Mutating a minibinder against lumazine synthase

The target is 6,7-dimethyl-8-ribityllumazine synthase from Bacteroidota.

Target sequence: MASALKNLSEYNSEKLIDASGKRFGLVVAEWNKEITDSLCRAAYDTLIKHGALPQNIHRNTVPGSYELPLAAQYLASSNEIDAVICLGVVIKGETKHDDYINHAVAQGLMQVSLRFNKPVIFGVLTTNTLEQAQARSGGNYGNKGVEAAVAAIQMLSFIQ

Starting binder sequence: GKKKAWLVTIEIKDLKGYPMTDLSYYLTEDMAREKADKAQKALDDNPDEFLDYKVYYEEYVSN

All structures and changes in binding described here are computed predictions, not laboratory measurements.

1. What happens to binding when the binder carries K3V and K35V? Its K3, on the first strand, rests against target L114 and hydrogen-bonds to that residue's backbone, while its K35, on the helix, forms a salt bridge with target E147. Predicted binding deteriorates, so the starting design remains the running best. No reliable complex emerges. Valine's side chain can make neither polar interaction, but either mutation could be responsible.

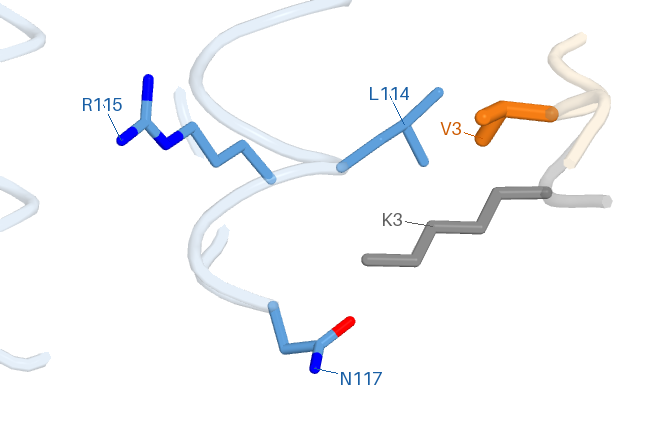
Binder K3V near target L114, R115 and N117, with the old side chain gray, the new one orange and target residues blue. Here and below, any dashes link polar atoms that lie close in one sampled model; the text goes by what most predictions agree on, which may be fewer bonds.

2. Is there any binding benefit from E49D? The binder's loop residue E49 touches target S3 and hydrogen-bonds to it and to the backbone of target A4. The mutation is a predicted liability, and the binder's placement becomes uncertain. Aspartate keeps the charge but is one carbon shorter, which suggests that reach matters here.

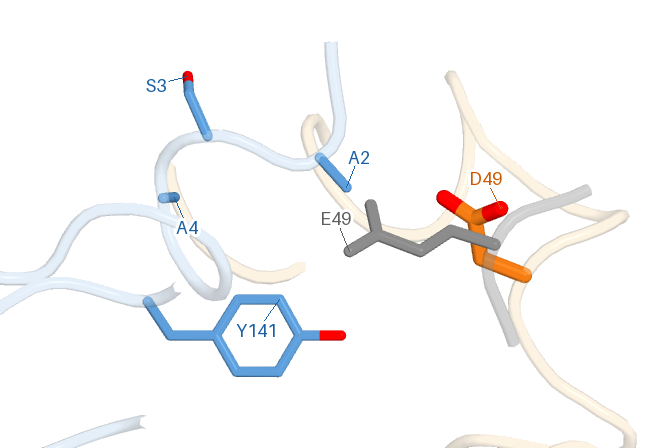
Binder E49D with target A2, S3, A4 and Y141.

3. How does a binder with K4L and P19Q compare with the running best? Its K4, on the first strand, only grazes target L114. Its P19, on the second, lies against target N128 and makes backbone hydrogen bonds to target N128 and Q132. The pair is predicted to underperform, with no dependable binding arrangement. Proline's rigidity may hold this backbone in position, though K4L could also contribute.

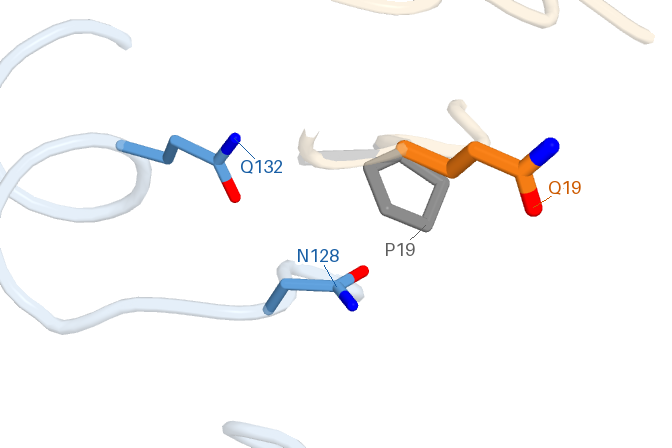
Binder P19Q with target N128 and Q132.

4. What happens to binding with P19I and F50H? The first replaces the same binder proline beside target N128 and Q132, and the second replaces a loop phenylalanine nestled against target L5 and Y141. Modelled binding deteriorates, and the complex is again uncertain. Losing the proline's constraint, putting a more polar ring in a hydrophobic spot, or both could be the cause.

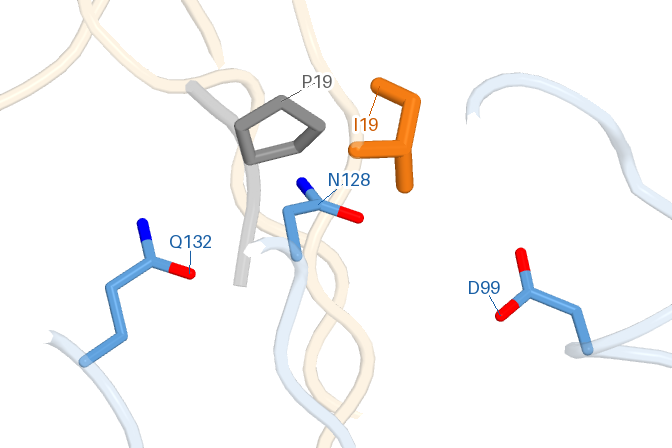
Binder P19I with target D99, N128 and Q132.

5. Does binding benefit from A42Y and E49N? Binder A42, on the helix, touches target A4, and binder E49 hydrogen-bonds to target S3 and A4. Together the mutations are a predicted liability and give no trustworthy pose. Tyrosine may crowd the start of the target chain, while asparagine lacks glutamate's length and charge, but these effects cannot be separated.

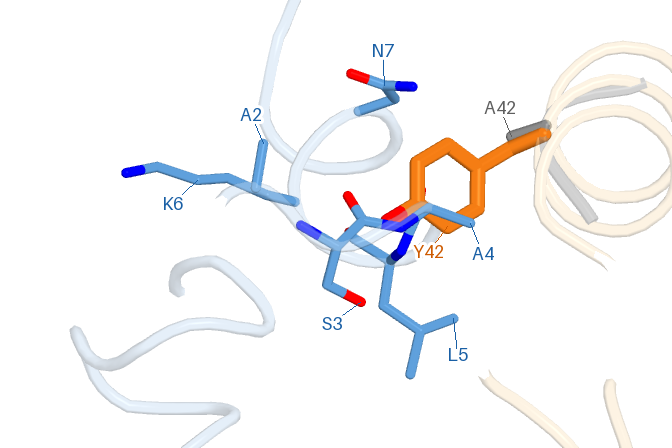
Binder A42Y, laid onto the earlier design's pose, with target A2 through N7.

6. How does K35W alone compare with the running best? It removes the binder lysine that pairs with target E147. The variant is predicted to roughly match the running best and is not kept. Tryptophan lies against target L8 and E147, while binder K38 loses a hydrogen bond to the backbone of target N7. The added packing may about repay the lost polar interactions.

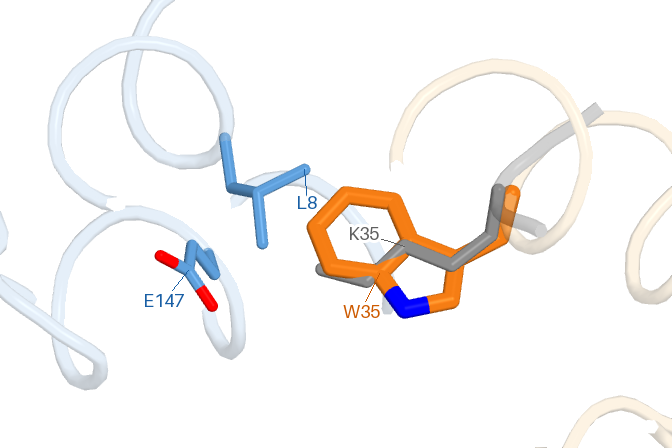
Binder K35W with target L8 and E147.

7. What happens when the binder carries both K35W and Y60W? Its K35 pairs with target E147, and its Y60, on the third strand, touches target M110 and hydrogen-bonds to target Q111. Predicted binding improves, and both mutations enter the running best. Binder W35 behaves as in step 6, while W60 gives up the hydrogen bond and covers target Q107 and M110. Since K35W alone is neutral, the gain points to Y60W, whose broader ring may fit this target helix better.

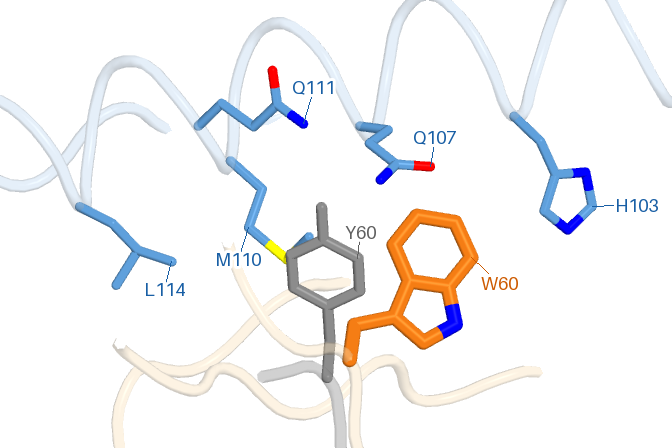
Binder Y60W with target H103, Q107, M110, Q111 and L114.

8. Is there any binding benefit from I10W? Binder I10, on the first strand, makes only glancing contact with target L8. The mutation is a predicted liability and is dropped. The binder cannot be placed reliably, so no contacts explain the result, though the large ring may be hard to accommodate in this particular sequence.

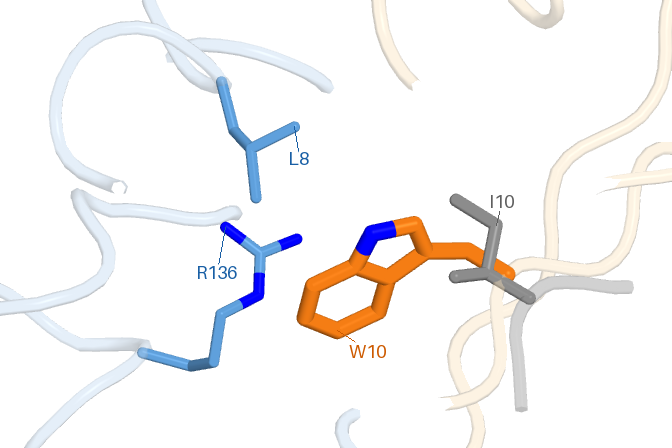
Binder I10W with target L8 and R136.

9. How does I10W combined with Y18N compare with the running best? Binder I10 just brushes target L8, while binder Y18, on the second strand, touches target T129 and hydrogen-bonds through its backbone to target Q132. The pair is predicted to outperform it and is carried forward. Binder W10 now meets target L5, L8 and R136, and N18 keeps the tyrosine's contacts. Elsewhere, binder Y25 gains contact with target S113, and binder I12 loses target L5. Y18N seems to let the tryptophan settle in, although the contacts do not show how, and Y18N is not tested alone.

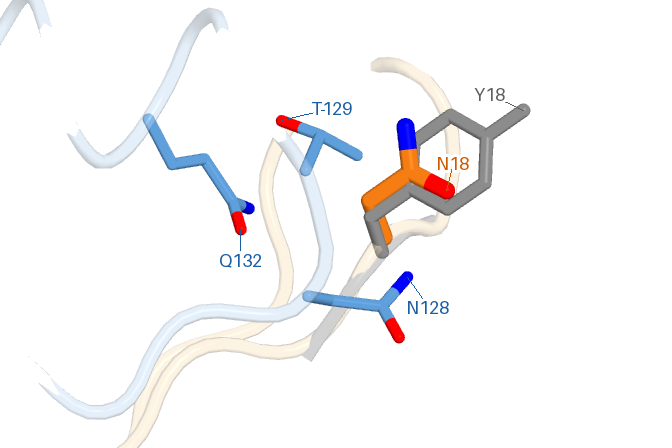
Binder Y18N with target N128, T129 and Q132.

10. What happens to binding with K38H and E49Q? Binder K38, on the helix, touches target L8 and hydrogen-bonds to the backbone of target L8 and E10, while binder E49 holds target S3 and A4. Predicted binding deteriorates. Binder H38 keeps the lysine's contacts and adds a bond to the backbone of target N7, but Q49 merely leans on target A4. Other packing shifts too, with binder W10 leaving target L5. Losing the glutamate's hydrogen bonds is a plausible cause, though neither mutation is isolated.

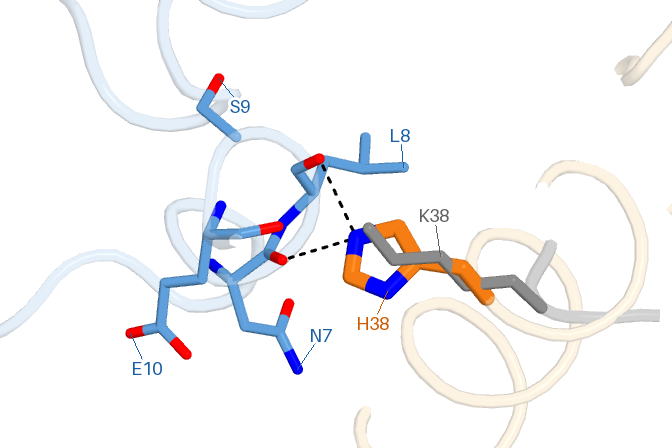
Binder K38H with target N7, L8, S9 and E10.

11. Does binding benefit from T21Y? Binder T21, on the second strand, hydrogen-bonds to target T126 through its backbone. Yes, there is a predicted benefit, and the mutation joins the running best. The backbone-to-backbone bond goes, but tyrosine retains a backbone link to target T126, lies against target D99 and T126, and hydrogen-bonds to target D99 and N102. A long ring with a polar tip probably reaches partners that threonine cannot.

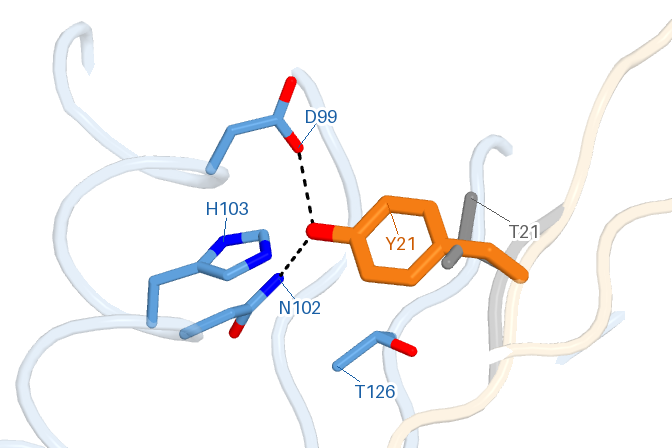
Binder T21Y with target D99, N102, H103 and T126.

12. How does A39L measure up to the running best? Binder A39 sits on the helix against target L8. The variant is predicted to underperform. Leucine still touches that residue, but binder W10 loses it, binder K38 loses its bond to target E10, and binder A42 parts from target A4. The extra bulk seems to nudge this stretch of the target away from its other partners.

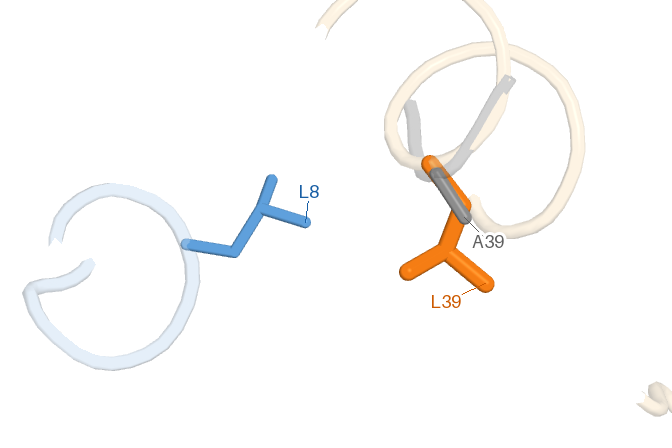
Binder A39L with target L8.

13. What happens to binding when the binder carries W35M? Its W35 rests on target L8 and E147. Predicted binding deteriorates sharply. Methionine only skims target Q154, and contacts fade elsewhere, including binder A5 with target M110 and binder Y21 with target D99. Lysine and tryptophan each engage target E147 in their own way, so methionine may fall short because it offers neither a charge nor a broad ring.

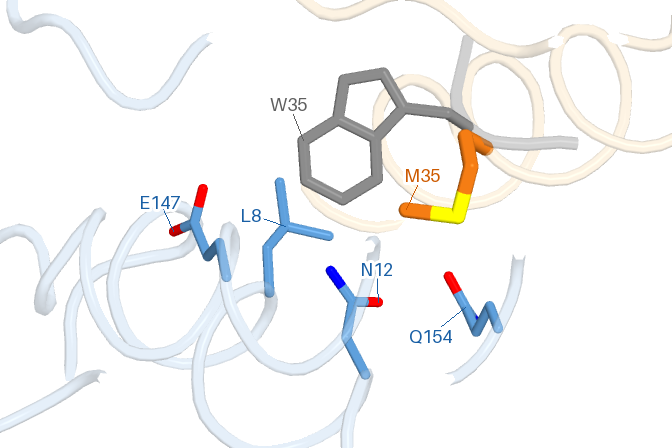
Binder W35M with target L8, N12, E147 and Q154.

14. Is there any binding benefit from T28I? Binder T28, in the loop before the helix, touches target F158. The prediction shows neither benefit nor harm, so threonine stays. Isoleucine contacts target M155 as well as F158. Binder L27 and M31 already lie against that methionine, which may be why the extra contact adds little.

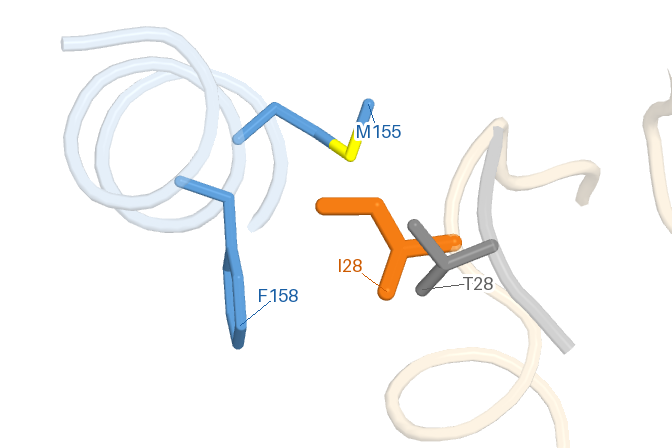
Binder T28I with target M155 and F158.

15. How does Y25F compare with the running best? Binder Y25, on the second strand, sits among target L109, M110, S113 and F122 and hydrogen-bonds to the backbone of target L109 and V120. The variant is predicted to outperform the running best and replaces it. Phenylalanine keeps the same packing without the hydrogen bonds. In this largely hydrophobic pocket, those bonds may not repay the cost of stripping water from the hydroxyl.

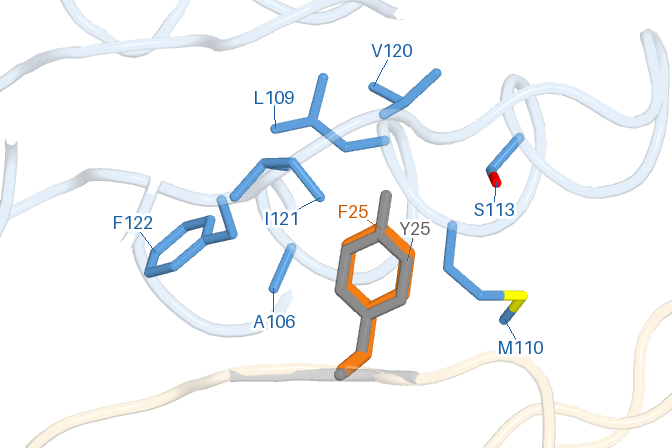
Binder Y25F with target residues including L109, M110, S113, V120 and F122.

16. What happens to binding with D14E and P19Q? Binder D14, on the first strand, hydrogen-bonds to target Q132, as does the backbone of binder P19, which also touches target N128. Predicted binding deteriorates greatly, and no convincing complex forms. Every variant lacking this proline fares worse, which hints that its shape matters. Each carries a second mutation, however, and here the longer glutamate could also disturb the fit.

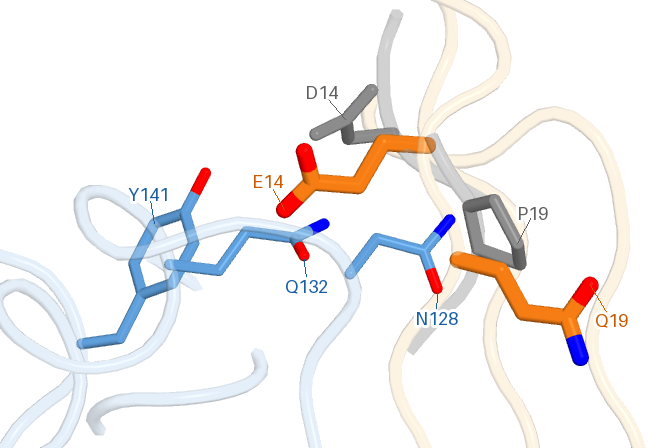
Binder P19Q and D14E with target N128, Q132 and Y141.

17. Does binding benefit from A42F? Binder A42 presents its small methyl group to target A4. No, the mutation is a large predicted liability. Phenylalanine reaches target L5, N7, L8 and Y141, but binder W10, A39 and N46 lose contact with target L5, L8 and A4, respectively. The ring probably wedges apart an existing fit, a reading consistent with the tyrosine variant in step 5.

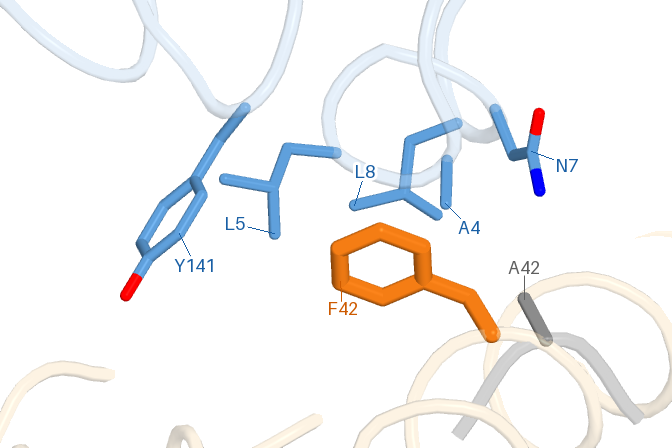
Binder A42F with target A4, L5, N7, L8 and Y141.

18. How does a binder with E49R and N63M compare with the running best? Its E49 hydrogen-bonds to target S3 and A4, while its last residue, N63, has no lasting target contact. The pair is predicted to underperform by a wide margin, leaving the binding arrangement unresolved. Reversing the charge at binder position 49 is the likelier cause, given that even E49D is unfavorable, but N63M cannot be ruled out.

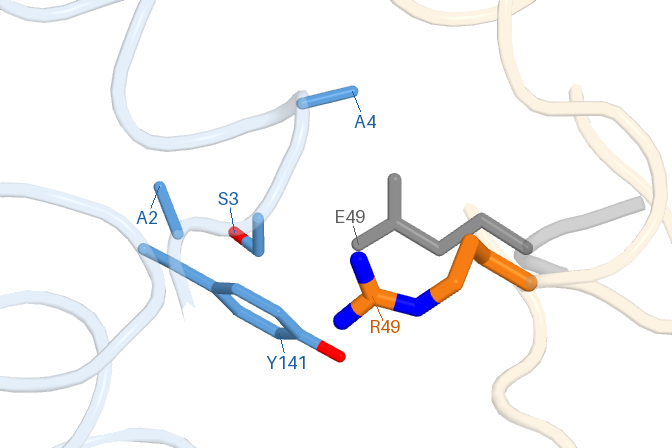
Binder E49R with target A2, S3, A4 and Y141.

19. What happens to binding with M20Y and Y21H? On the second strand, binder M20 fits among target T127, Q132, R136 and Y141, and binder Y21 engages target D99, N102 and T126. Predicted binding deteriorates severely, with no reliable pose to inspect. A rigid ring may not fit where flexible methionine does, and histidine may not reach the tyrosine's partners. Either or both could account for the loss.

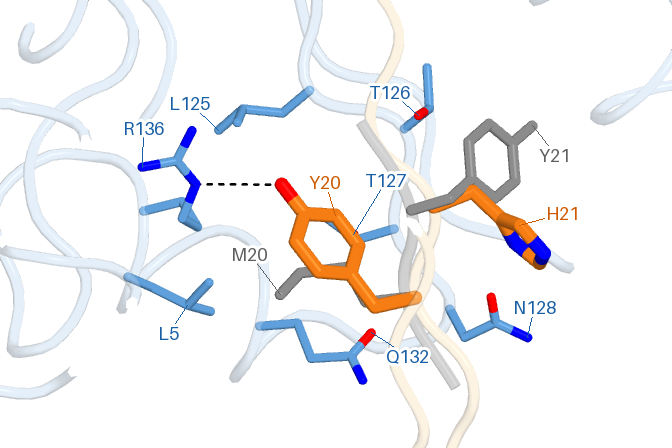
Binder M20Y and Y21H with target residues including T126, T127, Q132 and R136.

The best design overall comes from step 15 and carries I10W, Y18N, T21Y, Y25F, K35W and Y60W. Its interface is modelled with confidence, and its predicted binding is far better than that of the starting design.

Final binder sequence: GKKKAWLVTWEIKDLKGNPMYDLSFYLTEDMAREWADKAQKALDDNPDEFLDYKVYYEEWVSN

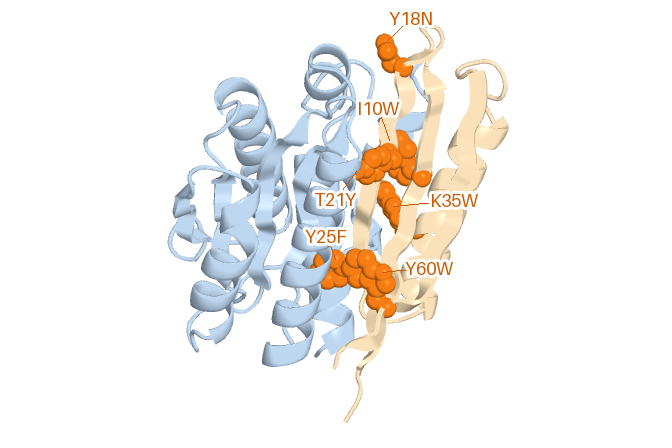
The whole final complex, with the target pale blue, the binder pale orange and side chains that differ from the start as orange spheres.

For this target, the predictions favor an interface built along the binder's second strand. Tyrosine at binder position 21 reaches polar target D99 and N102, while phenylalanine at 25 suits the hydrophobic pocket around target L109, M110 and F122. Binder D22, which forms salt bridges with target R136 and K144, and binder L23 lie between them, though neither is varied.

Broad rings are also favored around this strand. Tryptophan at binder position 60 covers target Q107 and M110, and tryptophan at 10 meets target L5, L8 and R136, but is favored only alongside Y18N. Binder position 35 appears to need a side chain that engages target E147, with lysine and tryptophan doing about equally well.

Near the start of the target chain, the predictions favor small alanines at binder positions 39 and 42 and a full-length glutamate at 49. They argue against adding bulk at those alanines, even when it creates new contacts, against shortening that glutamate, and against methionine at 35. Binder D14, P19, M20 and F50 also seem best left alone, although that evidence comes only from paired mutations.